# Redesigning a minibinder against a SigE family sigma factor

The target was a bacterial SigE family RNA polymerase sigma factor.

Target sequence: MSVEGVEGESGEGDLSSSAGVAADPSFEELFEAEHVAMVRLAYLLVGSEAVAEEVVQDAFVSVFERRDRIDNPGGYLRRCVVNGARRVQRRRVMERRRPLPAPDAVDPDARELLDALAELPYRWRAVVVLRFYEGLSQQEIADALDMRLGTVKSSLHRGLAELRTVVER

Starting minibinder: MDIEELFKLARELLYKVVTGKGGSSPHTKAAFRLAFRIFEKLIDGDLTPEKIEEYKKKLKKFLEEN

Computed backbone of the complex, before any changes:
């Protein structure tokens, strides 16, 4: 069944989304609704605003290219962001690059916690961020990160334990 | 019922603290510590109904101060 999208016609056979060969409003709506949130998600994962913007831009390109085949574009977008962030972070670890500092406008206490988050192994950081910032269930996290559920549970517990040492100072 | 609401409130507080866009609160570290403690308890399943209501009241108070 094609999308009930207003402007979208069925499929492409009909790639021309119809009389509405105009812009794709459902994609534009997704961008407006999710862009800021996805940049923030990516920022928590990679620790650099510039890199986070690049990860998110690439994710939106992927969504746009497949937009007629995606049932849950928001979920797909998030998966693209997480996978892109994982790739970037893996490369930074291999190159021994330090995380960039948070912007100067960040509250000093929040900066301390953001720095602690950046020191976590990526897997623990991603699980913590997806659970608490994105509100994903543990099973949804397992699917998004390609991890076993038991590993998600232990990573969450360990990530929180490390962050607790910073919070309790 | 109440656990889901508790989670949403804690996430909302964390989002405000992390983004800094609502302005610096003099209680920023206390707010983050509260949200973090609640997340730990939710993960461990170590919450009684009385604690859930107590934490919901605390979170709502912090959110109103923003």
């Amino acid at each position: 069944m094609s999308v009930e999208g207003v402007e979208g016609e069925s499929g492409e056979g009909d790639l021309s989304s119809s009389a509405g060969v105009a812009a794709d409003p459902s994609f534009e709506e997704l961008f407006e609704a999710e862009h800021v949130a996805m940049v923030r998600l990516a920022y928590l994962l990679v620790g650099s605003e510039a890199v986070a913007e690049e990860v998110v831009q690439d994710a939106f390109v992927s969504v746009f290219e497949r937009r007629d085949r995606i049932d849950n574009p928001g979920g797909y977008l998030r998966r693209c962001v997480v996978n892109g962030a994982r790739r970037v972070q893996r490369r930074r670890v291999m190159e021994r690059r330090r995380p960039l500092p948070a912007p100067d406008a960040v509250d000093p206490d929040a900066r301390e916690l953001l720095d602690a988050l950046a020191e976590l192994p990526y897997r623990w950081r991603a699980v913590v961020v997806l659970r608490f910032y994105e509100g994903l269930s543990q099973q949804e996290i397992a699917d998004a990160l390609d991890m076993r559920l038991g590993t998600v549970k232990s990573s969450l517990h360990r990530g929180l334990a490390e962050l607790r040492t910073v919070v309790e100072r | 019922m109440d656990i889901e609401e508790l989670f949403k409130l804690a996430r909302e507080l964390l989002y405000k603290v992390v983004t800094g866009k609502g302005g610096s609160s003099p209680h920023t570290k206390a707010a983050f510590r509260l949200a973090f403690r609640i997340f730990e308890k939710l993960i461990d399943g170590d919450l009684t109904p009385e604690k859930i209501e107590e934490y919901k009241k605390k979170l709502k108070k912090f959110l109103e101060e923003n």

All structures and binding outcomes here were computed, and none was measured in an experiment.

## The binder's helices and connecting loop

Trial 1 combined S24->D in the binder's loop with F39->L and I43->A in helix 2. The starting design, serving as the current lead, had no reliable placement on the target, so its residues had no assignable contacts. The variant showed a loss in predicted affinity. It could not be placed either, leaving the effects of the added charge and smaller hydrophobic side chains unresolved.

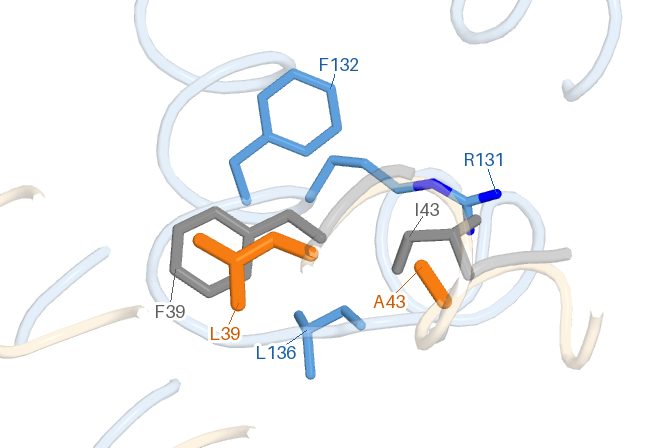
I43->A and F39->L near target R131, F132 and L136, with the old binder overlaid on the new pose; old side chains are gray, new ones orange and target residues blue. Here and below, any dashes link polar atoms that lie close in one sampled model; the discussion ignores those that don't recur across predictions.

Trial 2 made K21->A, removing a positive charge from a loop position with no known partner. Neither the variant nor the current lead was the better predicted binder. The pose remained uncertain, and the lysine stayed.

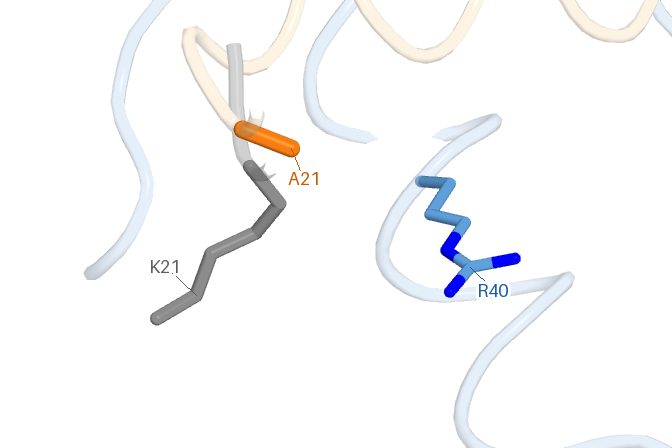
K21->A beside target R40.

Trial 3 brought together R11->W in helix 1 with K29->R and R33->L in helix 2, all without established contacts. Modelled binding moved downward. Two arginines had become hydrophobic, but with no dependable pose, the decline could not be traced to any one substitution.

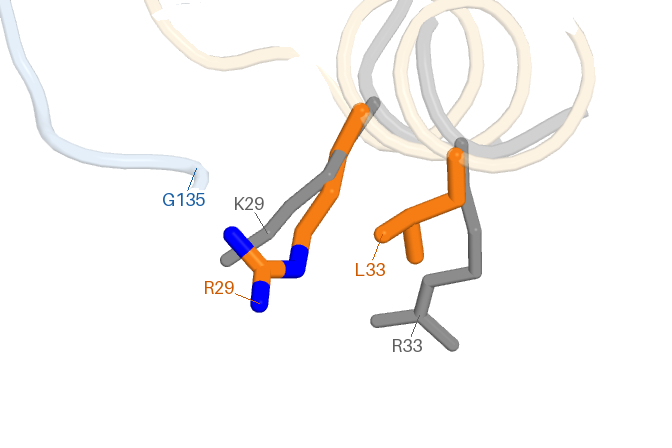
K29->R and R33->L with target G135, the old binder overlaid on the new pose.

Trial 4 tested E40->Q, neutralizing a helix 2 glutamate whose partners were unknown. The variant was expected to fall short of the current lead. Since glutamine is similar in size, the charge may have mattered, though no trustworthy complex showed how.

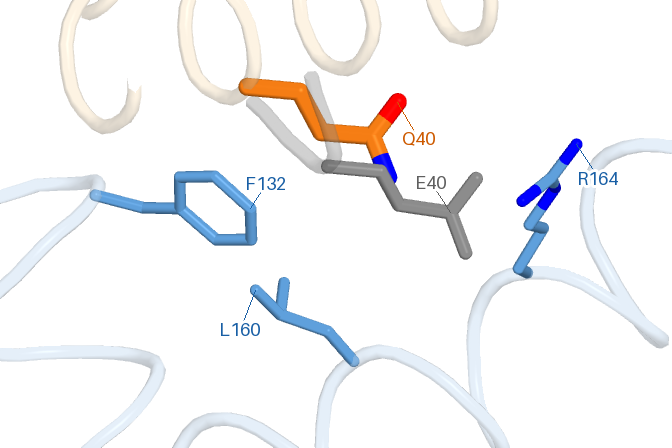
E40->Q near target F132, L160 and R164.

## Helix 1 and position 39

Trial 5 placed L14->Q and Y15->Q in helix 1 and R37->Q in helix 2, again at positions without defined contacts. The result was a loss in predicted affinity. Helix 1 had given up hydrophobic surface, but the binding geometry was too uncertain to say whether that was responsible.

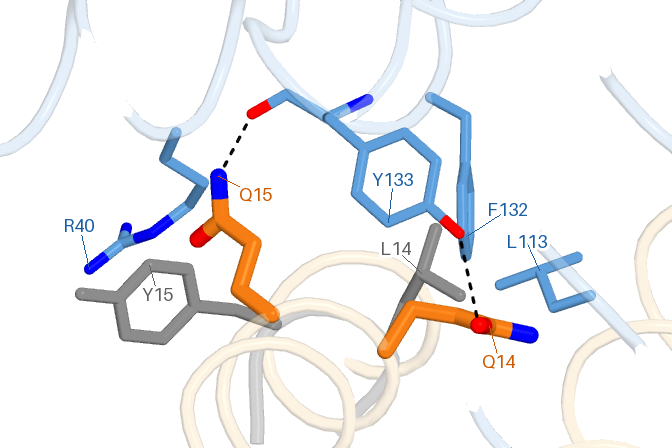
Y15->Q and L14->Q near target R40, L113, F132 and Y133.

Trial 6 made F39->D, exchanging an aromatic ring of unknown role for a short acid. Of the two designs, the current lead was the better predicted binder. Aspartate is costly to bury and poorly suited to the middle of a helix, either of which might have contributed, but no credible pose emerged.

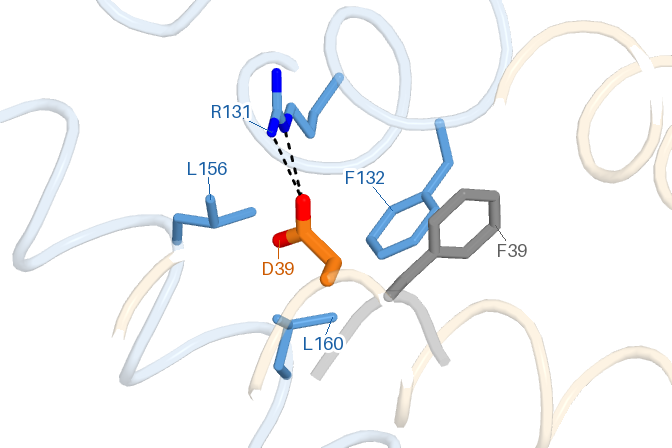
F39->D near target R131, F132, L156 and L160.

Trial 7 introduced L14->P, at a helix 1 leucine with no identified partner. Per the model, binding weakened. There were still no contacts to interpret, although proline lacks the backbone NH that helical hydrogen bonding requires and may have distorted the helix.

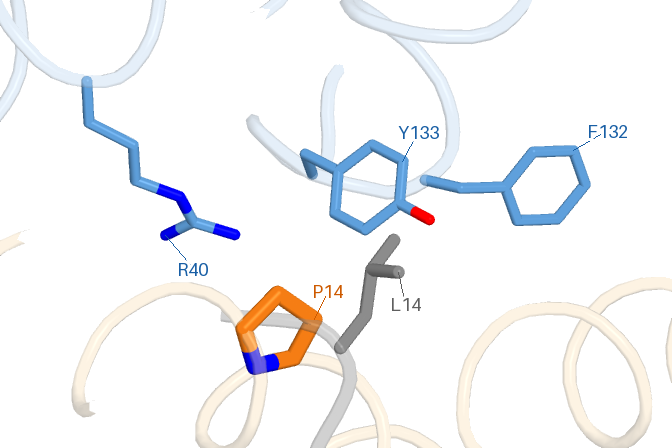
L14->P near target R40, F132 and Y133.

Trial 8 combined L14->I, S24->H and F39->W, spanning both helices and the loop of the still unplaced binder. This variant was expected to bind less well than the current lead. Positions 14 and 39 remained hydrophobic but changed shape, and without a settled pose their effects could not be separated from that of the histidine.

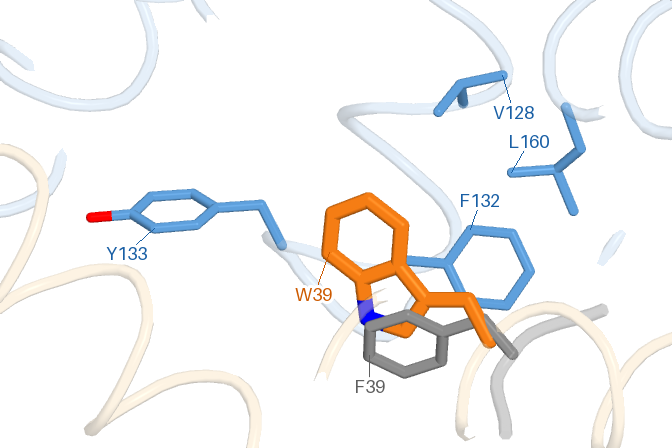
F39->W near target V128, F132, Y133 and L160.

## Polar side chains on both helices

Trial 9 made T19->N in helix 1 with K29->R and R37->E in helix 2, none of which had assignable contacts beforehand. Predicted affinity showed a large gain, and the variant became the current lead.

The binder now had a well-defined pose. Its N19 hydrogen-bonded to target R40 and Y133. Its R29 formed salt bridges with target D109 and E112, hydrogen-bonded to the backbone of V166, and lay against V167, while its E37 only grazed target R164. Arginine's broad, positively charged tip plausibly suited the acidic patch. Still, no substitution could be credited alone, and K29->R had also been part of the weaker variant in trial 3.

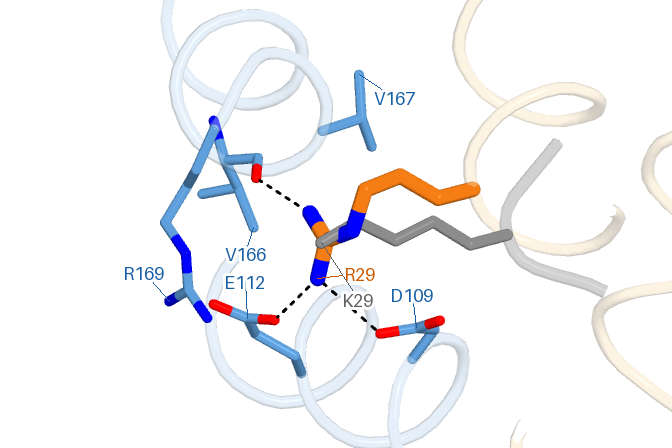
K29->R with target D109, E112, V166, V167 and R169.

Trial 10 tested R11->K. This helix 1 arginine had hydrogen-bonded to the backbone of target F132 and Y133 and rested against F132 and G135. The current lead was by far the better predicted binder. The variant lost its defined pose despite keeping the positive charge, suggesting that the site depended on arginine's reach and flat array of hydrogen-bond donors.

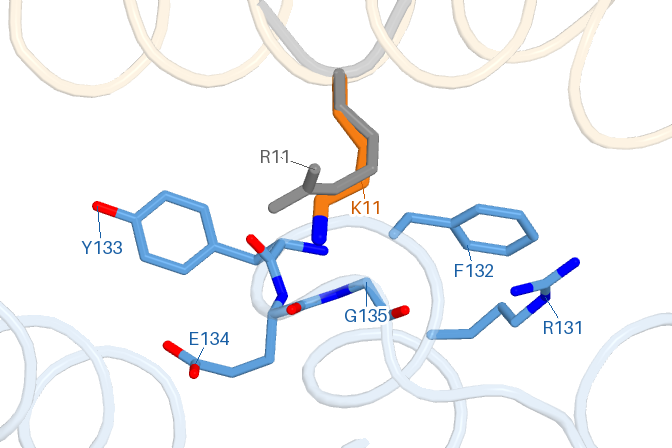
R11->K near target F132, Y133, E134 and G135, the variant overlaid on the earlier design's pose.

Trial 11 made R33->N in helix 2, where arginine had hydrogen-bonded to the backbone of target V167 and lain along V167 and E168. Modelled binding declined. Asparagine, probably too short, scarcely reached those residues. Binder R29 also lost its hydrogen bond to the target V166 backbone, and binder I43 left target L156. New contacts from binder F32 to target D109 and binder E40 to target L160 apparently did not compensate.

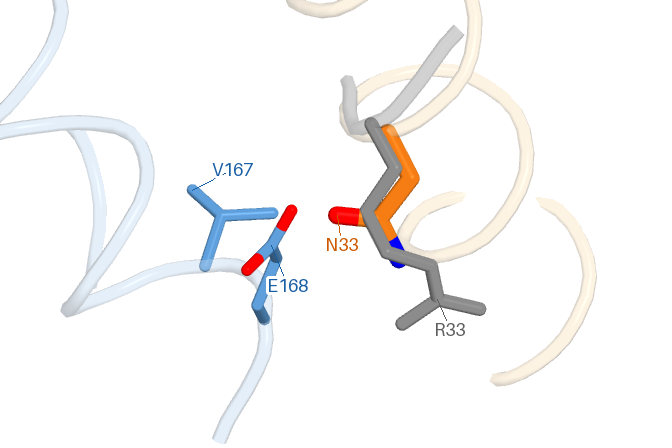
R33->N beside target V167 and E168.

Trial 12 combined R29->V, F32->Y and E40->P in helix 2. R29 had paired with target D109 and E112, F32 had nestled against target A110, L113 and V167, and E40 had formed a salt bridge with target R164. The variant was expected to fall far short of the current lead, and it had no reliable pose. Removing salt bridges, bringing a hydroxyl to a nonpolar patch and putting proline in a helix were all plausible causes.

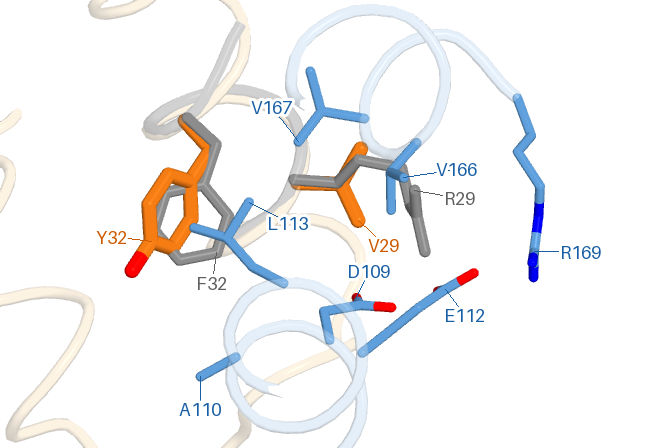
R29->V and F32->Y near target D109, A110, E112, L113 and V167, the variant overlaid on the earlier design's pose.

Trial 13 made N19->H, R29->K and F36->S. N19 had hydrogen-bonded to target R40 and Y133, and R29 had engaged the acidic patch. F36, in helix 2, had covered target L113, L160, L163, R164 and V167. There was a large loss in predicted affinity, and the binder could no longer be placed. Serine could hardly cover that mostly hydrophobic surface, though the altered polar groups at 19 and 29 may have mattered too.

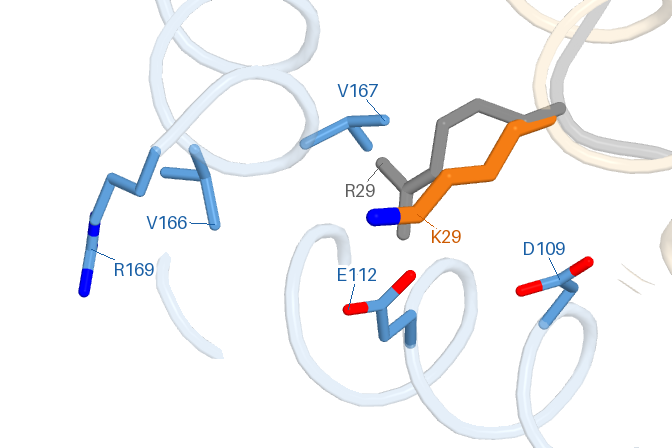
R29->K with target D109, E112, V166, V167 and R169.

## Around target Y133 and L160

Trial 14 tested Y15->R, at a helix 1 tyrosine that had leaned against target Y133. The variant was much the better predicted binder and became the current lead. R15 kept that contact and added a hydrogen bond to the Y133 backbone, probably because its long chain could lie along the residue while its tip reached the carbonyl. The gain came even though binder R11 lost its contacts with target F132.

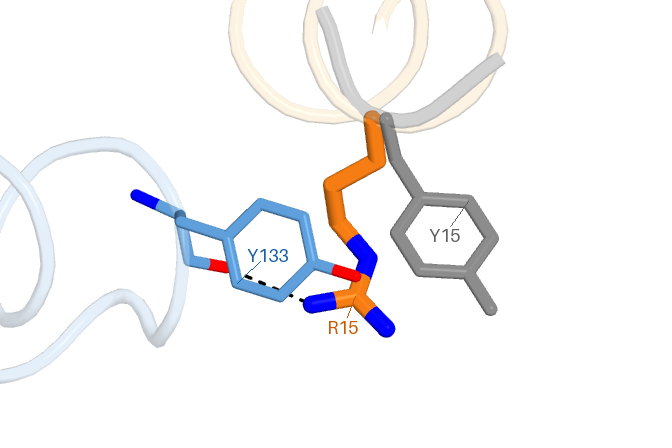
Y15->R beside target Y133.

Trial 15 made F36->M, replacing the ring that spanned target L113, L160, L163, R164 and V167. Per the model, binding moved downward. Methionine retained only L160 and L163, suggesting that a slender hydrophobic chain could not substitute for a broad ring. Binder V18 picked up target L44, but binder F32 left target A110, and the hydrogen bonds from binder S25 to target D107 and binder R33 to target V167 disappeared.

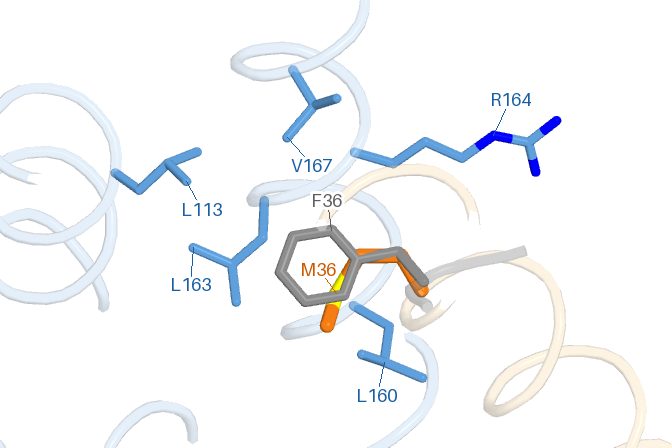
F36->M among target L113, L160, L163, R164 and V167.

Trial 16 combined R29->K, F32->R and F36->S. R29 had bridged target D109 and E112 and the backbone of V166 and V167, while the two rings had shared the hydrophobic surface around target L113 and V167. The variant was expected to bind far more weakly than the current lead. No dependable pose survived. Charged and polar groups probably suited that surface poorly, although the lysine's share of the loss was unknown.

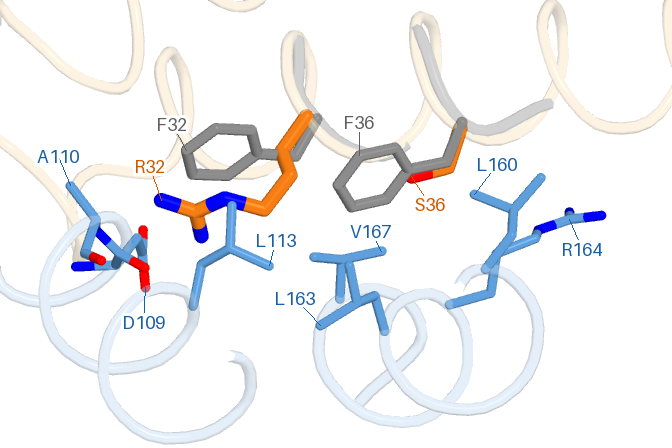
F36->S and F32->R near target A110, L113, L160, L163 and V167, the variant overlaid on the earlier design's pose.

Trial 17 made V18->L in helix 1, S24->P in the loop and I43->L in helix 2. The old residues had touched target Y133, P108 and L156, respectively. This brought a gain in predicted affinity, and the variant became the current lead.

All kept their partners. L18 also reached target L114 and hydrogen-bonded through its backbone to target R40, while L43 added target F132 and H157. Binder R11 additionally settled against target E134. The leucines may have filled space better and proline may have stiffened the loop, but their contributions were not isolated.

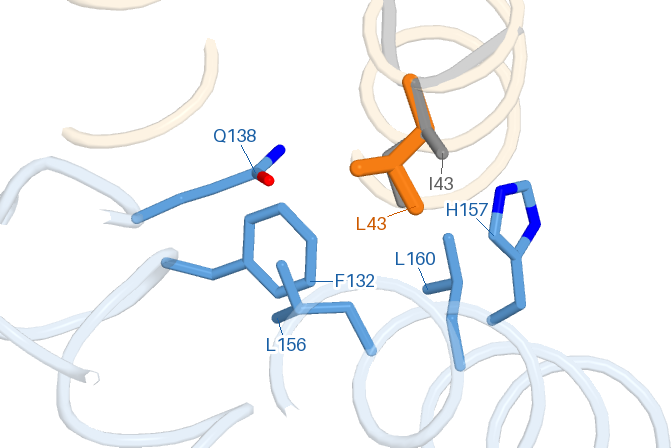
I43->L among target F132, Q138, L156, H157 and L160.

Trial 18 combined R15->M, R29->Y and R33->N. These arginines had hydrogen-bonded to the target backbone, R15 at Y133, R29 at V166 and V167, and R33 at V167, with R29 also pairing with D109 and E112. The current lead was the stronger predicted binder by a wide margin, and the variant lacked a credible pose. R33->N alone had left a pose intact in an earlier lead, so the other substitutions probably added to the damage.

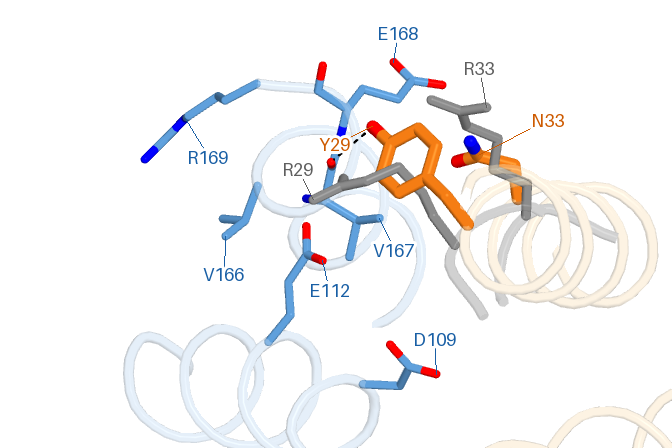
R29->Y and R33->N with target D109, E112, V166, V167 and E168.

## The interface as a whole

The best design came from trial 17 and carried Y15->R, V18->L, T19->N, S24->P, K29->R, R37->E and I43->L. It had a confidently modelled interface and far stronger predicted binding than the start.

Final minibinder: MDIEELFKLARELLRKVLNGKGGPSPHTRAAFRLAFEIFEKLLDGDLTPEKIEEYKKKLKKFLEEN

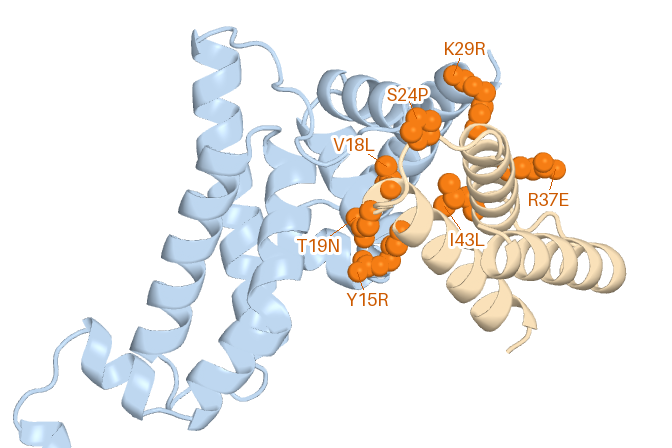
The whole final complex, with the target pale blue, the binder pale orange and side chains that differ from the start as orange spheres.

The predictions favored a hydrophobic center: binder F32 and F36 over the target surface around L113 and V167, with binder F7, L14, F39 and L43 around target F132, and binder L18 against target L114 and Y133. At position 36, phenylalanine outperformed methionine.

Around that center, they favored long hydrogen-bond donors that reached the target backbone: binder R11 and R15 near target Y133, and binder R33 at target V167. Each was supported by a single-substitution comparison. Binder R29 complemented target D109 and E112, and binder N19 met target R40 and Y133, though neither was tested alone. Binder E40 paired with target R164, while binder S25 and T28 held target D107.

The predictions argued against lysine at 11, asparagine at 33, loss of charge at 40, an acid at 39 and proline at 14. Combinations that made 32 or 36 more polar also fared poorly. Overall, they favored broad nonpolar side chains at the center, bordered by arginines reaching the target's backbone carbonyls and acidic side chains.